Designing a nanobody against a thiamine-binding protein

A glutamate projects from a helix in the middle of this site, with a second glutamate one turn away, an arginine on its other side and small, mostly nonpolar residues nearby. The target is a thiamine-binding protein from Oceanidesulfovibrio, possibly one domain of it, and the binder is a nanobody. Every structure and every effect on binding described here is computed, and none is measured.

Target sequence: MSVILNISIFPLDKGENLGEYVARAMNVIKASGLPYVMGPMGTAIEGASVQEVLELAARCYAELEPDCERVYMMMNVDARKGRTEGLRTKVESVQAKMAGGTA

Starting nanobody: QVQLQESGGGTVQPGGSLKLSCSAAPEPHVIVWGMGWFRQAPGQEREFVAGIRILLGTTYYADSVKGRFTISRDNAMNAVYLQMNSVKAEDTAVYYCAAAVTLRSRRSASDYAYWGQGTQVTVSS

The two are predicted to dock like this:
């Protein structure tokens, strides 16, 4: 079972100074031990169950809650039975189709 | 690194109750995602007893203790407890507290990176 969570989380009460808060959430994701890919619009994470990735998202919020008055969190979840290493294989599958044989 | 300290072991009669405690002291930037209790009787492999997800409080039990034992937590104290009710002679073992520092903690001892020294529970008449 492969479950991919894409998450973007940041406070709404800190104006434009978001970098340190995003970094705190990213440190939670890193500490989870789950594979992840950080991007400019969010971070993709792969877990073994929907419950697992949602627990990670909840912990990201808990990291910010003590000193943030309002937090915005966007999440997309893709769960697929029989998939392994979905973060890598999804990207590689599309890239292979884009290349169309470069020879 | 996580330091773990168990307490509450002792001797209890069959059908009685006992409460075990475990406190965790993680180093800064170390997140404890789950904690669990394992037990080991002489000549036996270490056996999963109960586990808890620290943030959401989801609990898991070995079939042999389900309905009799309850795991709980106190996140303010970084502590977990094992309430052992209706104990049986087969519950006699050294009970170990364990901590998972990755999100993927389950019922296997290999999912847990840090262990306490253990506390003896003896069920005897």

Numbering runs sequentially along each chain, without an antibody numbering scheme. Replaced residues always belong to the nanobody, and the residues they touch belong to the target. Each mutant is made from, and compared with, the baseline, meaning the best design so far.

1. What happens with asparagine in place of Arg53, isoleucine in place of Leu56 and isoleucine in place of Val101? In CDR2, Arg53 forms a salt bridge with the central glutamate, Glu55, and the nanobody's Leu56 packs against it, while Val101 in CDR3 grazes Ala31. Predicted affinity falls sharply, and the baseline stays. The mutant has no reliable modelled position on the target. Short, neutral asparagine may leave Glu55 without a partner, though the other replacements could share the blame.

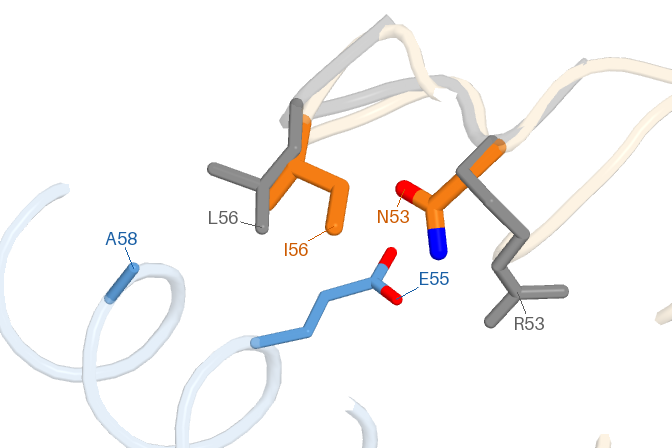
Isoleucine in place of Leu56 and asparagine in place of Arg53, laid onto the baseline's pose near Glu55 and Ala58, with old side chains gray, new ones orange and target residues blue. Throughout, dashed lines are the polar contacts of just the one model drawn; the text follows the consensus of the predictions, so the two can differ.

2. How does the design fare with asparagine in place of Arg53, histidine in place of Thr102 and asparagine in place of Leu103? Arg53 pairs with Glu55, and Thr102 brushes Ala31 and Ser32. Leu103 lies against Ser32, Leu34, Glu52 and Glu55, with a main-chain hydrogen bond to the backbone of Ser32. The combination is computed to be strongly unfavorable and is dropped. No dependable complex emerges, plausibly because a salt bridge and a nonpolar anchor go together.

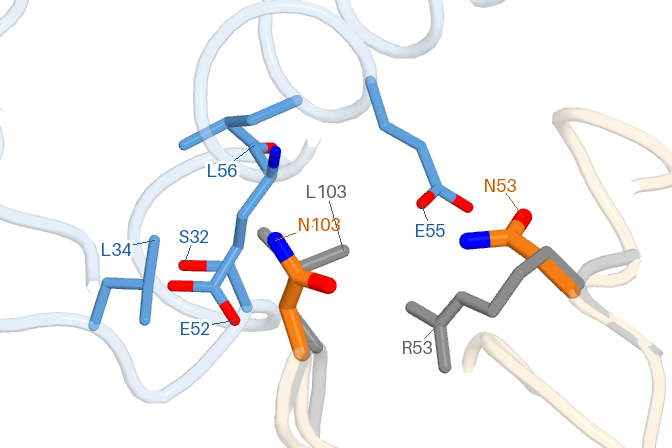
Asparagine in place of both Leu103 and Arg53, overlaid on the baseline's pose beside Ser32, Leu34, Glu52 and Glu55.

3. What about valine in place of Ile31, isoleucine in place of Leu56 and alanine in place of Thr102? Ile31 in CDR1 rests on Val28 and Ala31, the nanobody's Leu56 on Glu55, and Thr102 only skims Ala31 and Ser32. Predicted affinity decreases greatly, so the baseline is unchanged. The binding arrangement becomes uncertain. These are chemically mild changes, which suggests that the fit depends on side-chain size and branching.

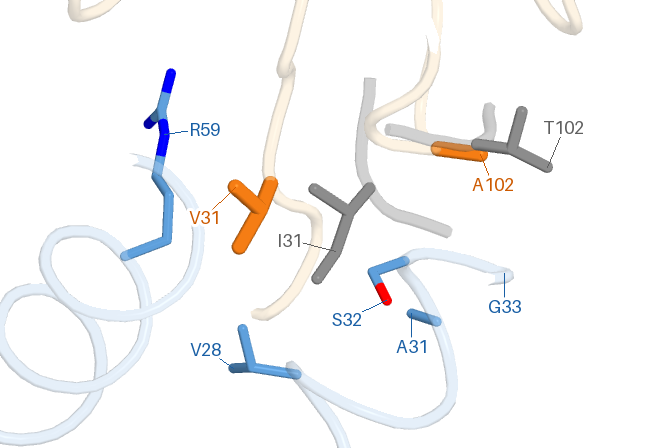
Valine in place of Ile31 and alanine in place of Thr102, near Val28, Ala31 and Ser32.

4. What follows from phenylalanine in place of Ile31, glycine in place of Leu103 and isoleucine in place of Arg104? Ile31 covers Val28 and Ala31, Leu103 spans Ser32, Leu34 and both glutamates, and Arg104 lies on Leu34 while forming a salt bridge with Glu52. The set is predicted to be very harmful and is discarded. The nanobody no longer docks convincingly. Glycine removes a packing side chain and isoleucine removes a charge, and either could matter.

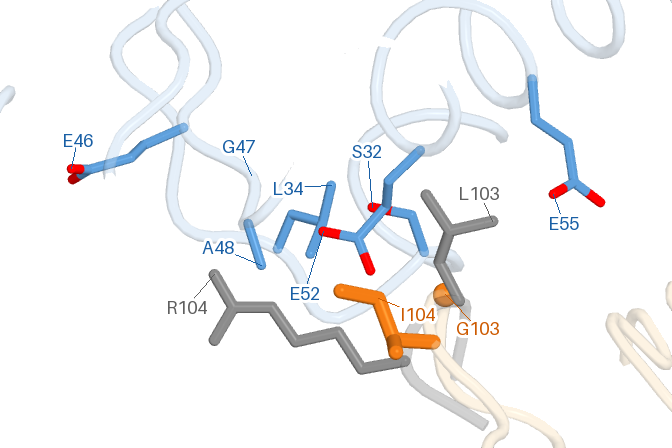
Isoleucine in place of Arg104 and glycine in place of Leu103, superimposed on the baseline's pose near Ser32, Leu34 and Glu52.

5. What does serine in place of Leu103 do alone? The leucine sits between Ser32 and Leu34 on one side and Glu52 and Glu55 on the other, bonded to Ser32 through the backbone. Predicted affinity falls steeply, and leucine stays. No trustworthy pose remains. Serine could still make the backbone bond, so the likely loss is the nonpolar bulk that fills this space.

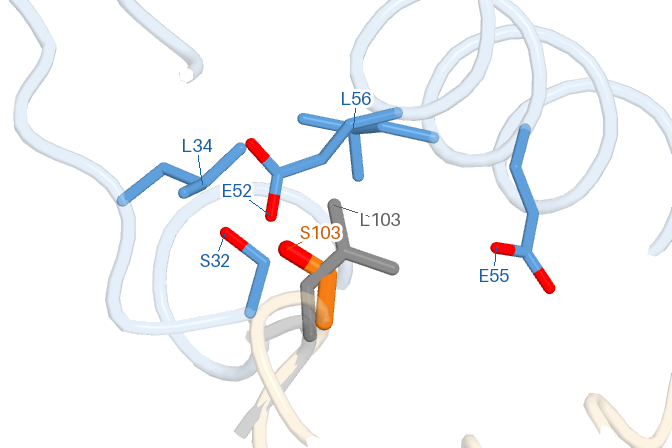
Serine in place of Leu103, with the target's Ser32, Leu34, Glu52, Glu55 and Leu56.

6. And what does lysine in place of Thr102 do alone? The threonine makes only glancing contact with Ala31 and Ser32. Predicted affinity increases, and this mutant becomes the baseline. Lysine touches the same residues just as lightly, so the contacts do not explain the gain. One possibility is that its positive charge suits the end of the target helix at Ser32, where backbone carbonyls point outward.

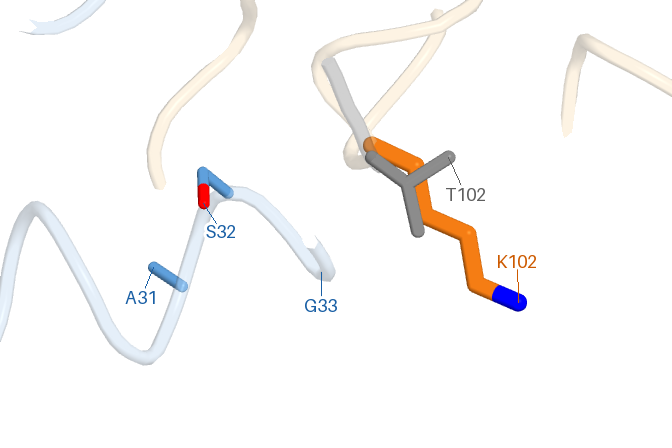
Lysine in place of Thr102, beside Ala31, Ser32 and Gly33.

7. How do methionine in place of Ile31, asparagine in place of Arg53 and tyrosine in place of Leu103 perform? In this baseline Ile31 touches Val28, Ala31 and Arg59, Arg53 pairs with Glu55, and Leu103 keeps its place between Ser32 and the glutamates. The mutant is computed to be highly unfavorable and is set aside. Its placement is unresolved. Tyrosine may be too large for the leucine's space, but its effect cannot be separated from the others.

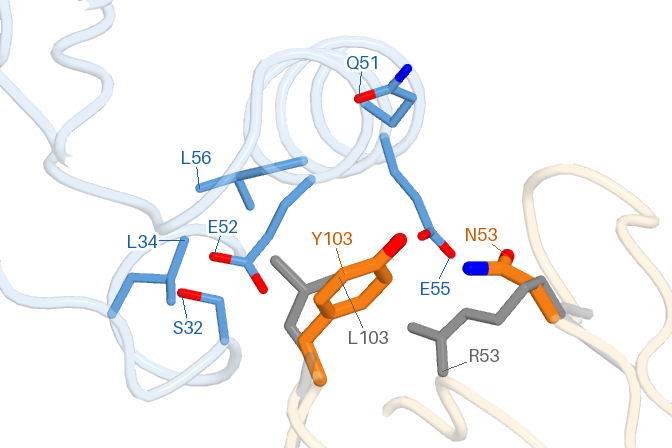
Tyrosine in place of Leu103 and asparagine in place of Arg53, laid onto the baseline's pose around Ser32, Leu34, Glu52 and Glu55.

8. What comes of methionine in place of Ile31, phenylalanine in place of Leu55 and threonine in place of Arg104? Ile31 meets Val28, Ala31 and Arg59, Leu55 packs against Ala58 and Arg59, and Arg104 contacts Leu34 and pairs with Glu52. Predicted affinity decreases markedly, and none of these is kept. The model settles on no firm complex. A rigid ring may fit poorly against the helix, and threonine cannot reproduce the salt bridge.

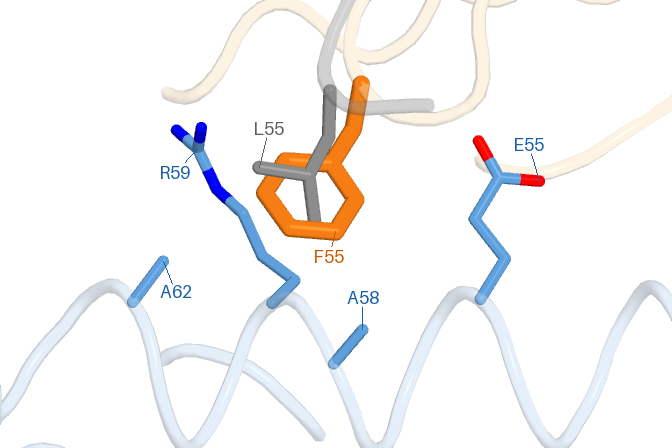
Phenylalanine in place of Leu55, near Glu55, Ala58, Arg59 and Ala62.

9. What is the effect of phenylalanine in place of Leu56, arginine in place of Leu103 and proline in place of Arg104? The nanobody's Leu56 leans on Glu55, Leu103 is bedded among Ser32, Leu34 and the glutamates, and Arg104 reaches Leu34 and Glu52. These replacements are predicted to be severely harmful, leaving the baseline as it is. There is no credible docked structure. Arginine might seem suited to the glutamates, but it puts a charge where leucine packs, and proline may distort the loop.

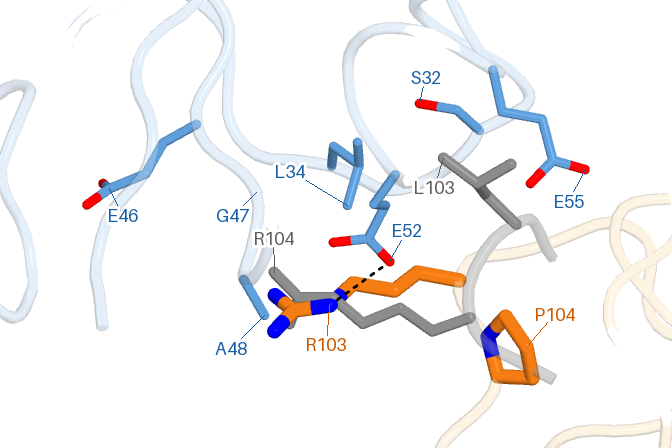
Arginine in place of Leu103 and proline in place of Arg104, near Ser32, Leu34, Glu52 and Glu55.

10. What about phenylalanine in place of Trp33, with nothing else changed? The tryptophan, in CDR1, covers the target's Val28, Ala31, Ser32, Leu56 and Arg59. Predicted affinity falls a long way, and tryptophan is retained. Phenylalanine keeps the other contacts but loses the target's Leu56. In this baseline, the larger ring seems necessary to reach across both helices.

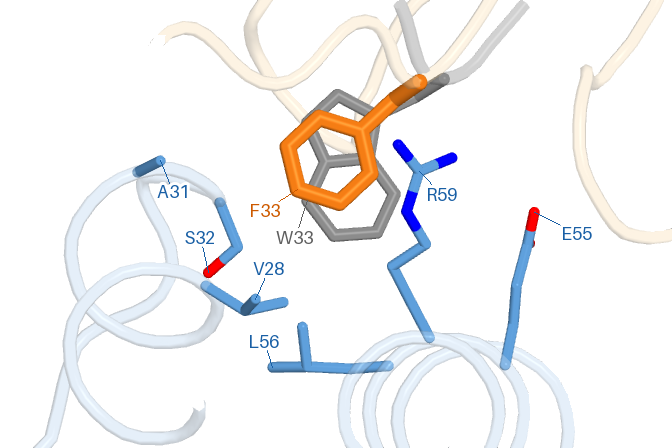
Phenylalanine in place of Trp33, with the target's Val28, Ala31, Ser32, Leu56 and Arg59.

11. What happens with tyrosine in place of Arg53, threonine in place of Leu55 and glutamate in place of Ser105? Arg53 supplies the salt bridge to Glu55, Leu55 rests on Ala58 and Arg59, and Ser105 has no lasting contact. Predicted affinity rises, and all three enter the baseline. Tyr53 lies along Gln51, Glu52 and Glu55. Thr55 packs on Ala58 and hydrogen-bonds to Glu55 through both side chain and backbone, while the backbone of Glu105 bonds to Glu52. The nanobody's Ile54 and Leu56 also gain backbone bonds to Glu55, and the latter now touches the target's Leu54. This cradle of hydrogen bonds probably more than repays the lost salt bridge, although no single replacement can be credited.

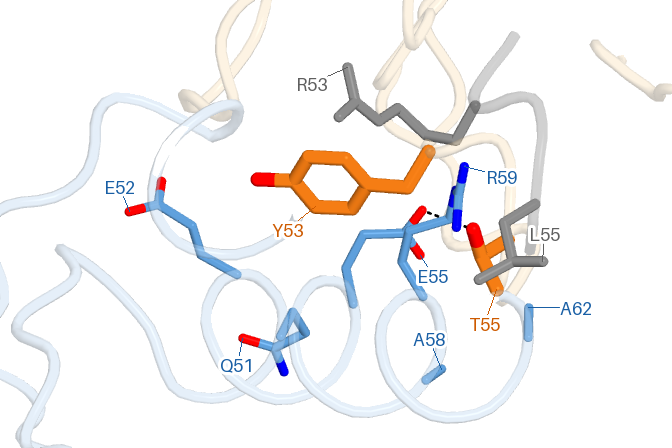
Threonine in place of Leu55 and tyrosine in place of Arg53, with Gln51, Glu52, Glu55 and Ala58.

12. How does the design respond to phenylalanine in place of Trp33, leucine in place of Arg106 and glutamate in place of Ala109? Trp33 still covers the target's Val28, Ala31, Ser32, Leu56 and Arg59, and the other two make no steady contact. The combination is computed to be favorable and becomes the baseline. Phe33 packs only on Ala31 and Ser32, and Leu106 and Glu109 stay clear of the target, but Lys102 now presses on Ser32 and Glu105 on Ala48. The contrast with mutant 10 suggests that context matters: the remodelled CDR2 may make the large ring dispensable, or the other replacements may compensate by reshaping CDR3.

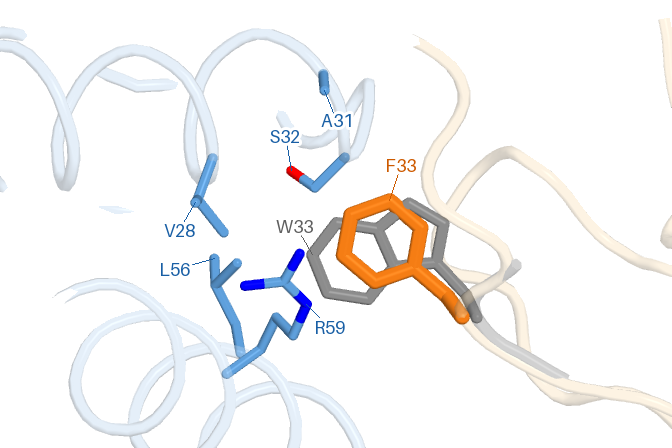
Phenylalanine in place of Trp33, near the target's Val28, Ala31, Ser32, Leu56 and Arg59.

13. What do histidine in place of Tyr53, arginine in place of Thr55 and valine in place of Glu105 bring? Tyr53 lines Gln51, Glu52 and Glu55, Thr55 bonds to Glu55 and touches Ala58, and Glu105 meets Ala48. Predicted affinity decreases sharply, and the baseline stands. The pose becomes unreliable. Arginine lacks threonine's compact hydroxyl and may be repelled by the target's Arg59, though the other changes could also contribute.

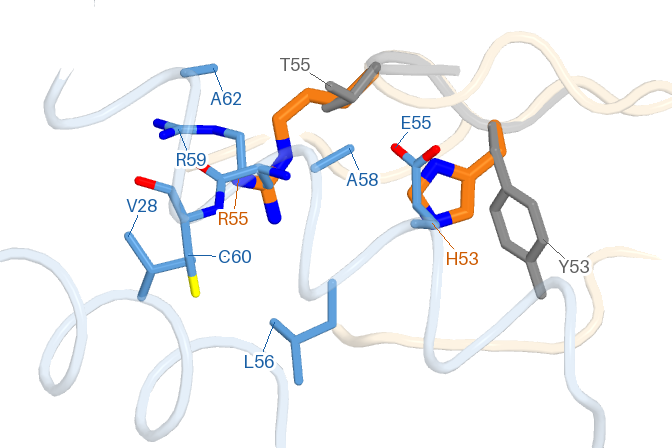
Arginine in place of Thr55 and histidine in place of Tyr53, overlaid on the baseline's pose near Glu55, Ala58 and Arg59.

14. What results from tyrosine in place of Phe33, tyrosine in place of Arg104 and serine in place of Glu105? Phe33 sits on Ala31 and Ser32, Arg104 now only brushes Ser32, Gly33 and Glu52, and Glu105 touches Ala48. The mutant is predicted to be very harmful to binding and is not kept. With no well-defined complex, the cause is unclear, but an added hydroxyl at position 33 may be awkward to bury.

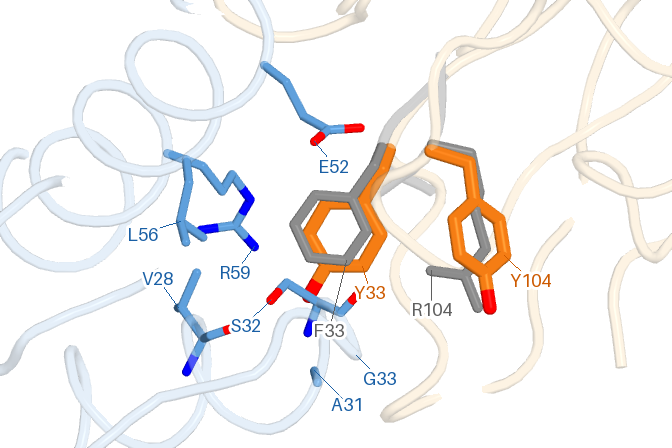
Tyrosine in place of both Phe33 and Arg104, superimposed on the baseline's pose near Ala31, Ser32, Gly33 and Glu52.

15. What does leucine in place of Lys102 do? The lysine packs against Ser32. Predicted affinity falls substantially, so lysine remains. Leucine only skims Ala31, Ser32 and Gly33, although the nanobody's Val32 gains a backbone bond to Arg59 and Phe33 packs against that arginine. Since lysine also outperforms threonine, its length or charge probably suits this helix end.

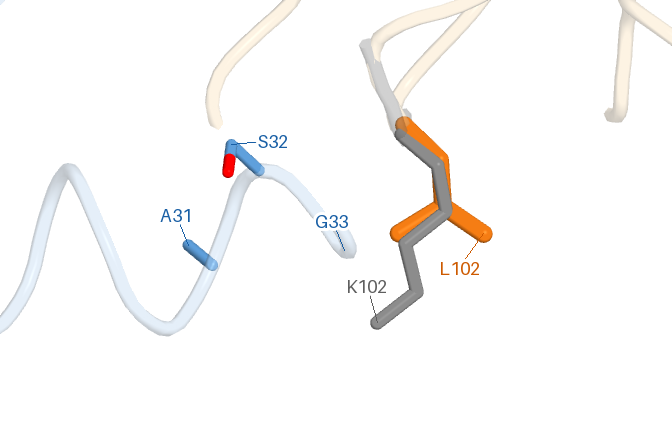
Leucine in place of Lys102, beside Ala31, Ser32 and Gly33.

16. How do phenylalanine in place of Ile31, histidine in place of Phe33 and glutamine in place of Arg104 fare? Ile31 packs on Val28 and Arg59, Phe33 on Ala31 and Ser32, and Arg104 lightly touches Ser32, Gly33 and Glu52. The set is computed to be strongly unfavorable and is dropped. Phe31 keeps Arg59 but loses Val28, and His33 merely grazes Ala31, Ser32, Glu55 and Arg59. Gln104 gains a backbone bond to Glu52, which apparently cannot offset the looser CDR1 packing.

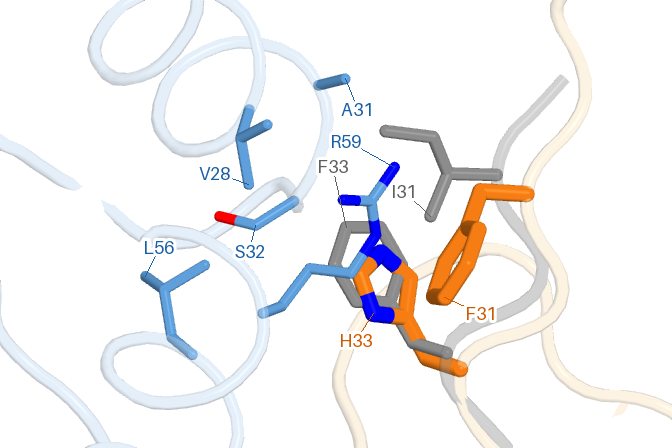
Histidine in place of Phe33 and phenylalanine in place of Ile31, with Val28, Ala31, Ser32 and Arg59.

The best design overall is mutant 12, which carries Phe33, Tyr53, Thr55, Lys102, Glu105, Leu106 and Glu109. Its predicted affinity is far higher than that of the starting nanobody, and its interface is modelled with confidence.

Final nanobody: QVQLQESGGGTVQPGGSLKLSCSAAPEPHVIVFGMGWFRQAPGQEREFVAGIYITLGTTYYADSVKGRFTISRDNAMNAVYLQMNSVKAEDTAVYYCAAAVKLRELRSESDYAYWGQGTQVTVSS

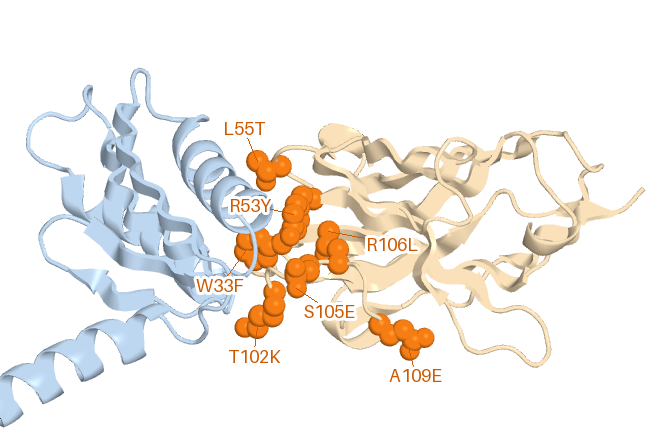
The whole final complex, with the target pale blue, the nanobody pale orange and the side chains that differ from the start as orange spheres.

The predictions favor a binder that surrounds the target's Glu55 with hydrogen bonds, from the backbone of nanobody positions 54 to 56 and from a small hydroxyl side chain at 55. Beside these, they favor tyrosine at 53 lying along Gln51 and the glutamates, an arrangement that does without the original salt bridge. In CDR3 they favor leucine at 103, filling the space between Ser32, Leu34 and the glutamates, and lysine at 102 next to Ser32. In CDR1 they favor isoleucine at 31 against Val28 and a nonpolar aromatic ring at 33 over Ala31 and Ser32, with phenylalanine succeeding only alongside other changes.

The clearest things to avoid, according to the predictions, are a small polar residue at 103, leucine at 102 and shrinking Trp33 alone against the original CDR2. Asparagine at 53, bulky residues at 55, polar rings at 33 and replacements of Ile31 or Arg104 appear only in unfavorable combinations, so the evidence against each is weaker.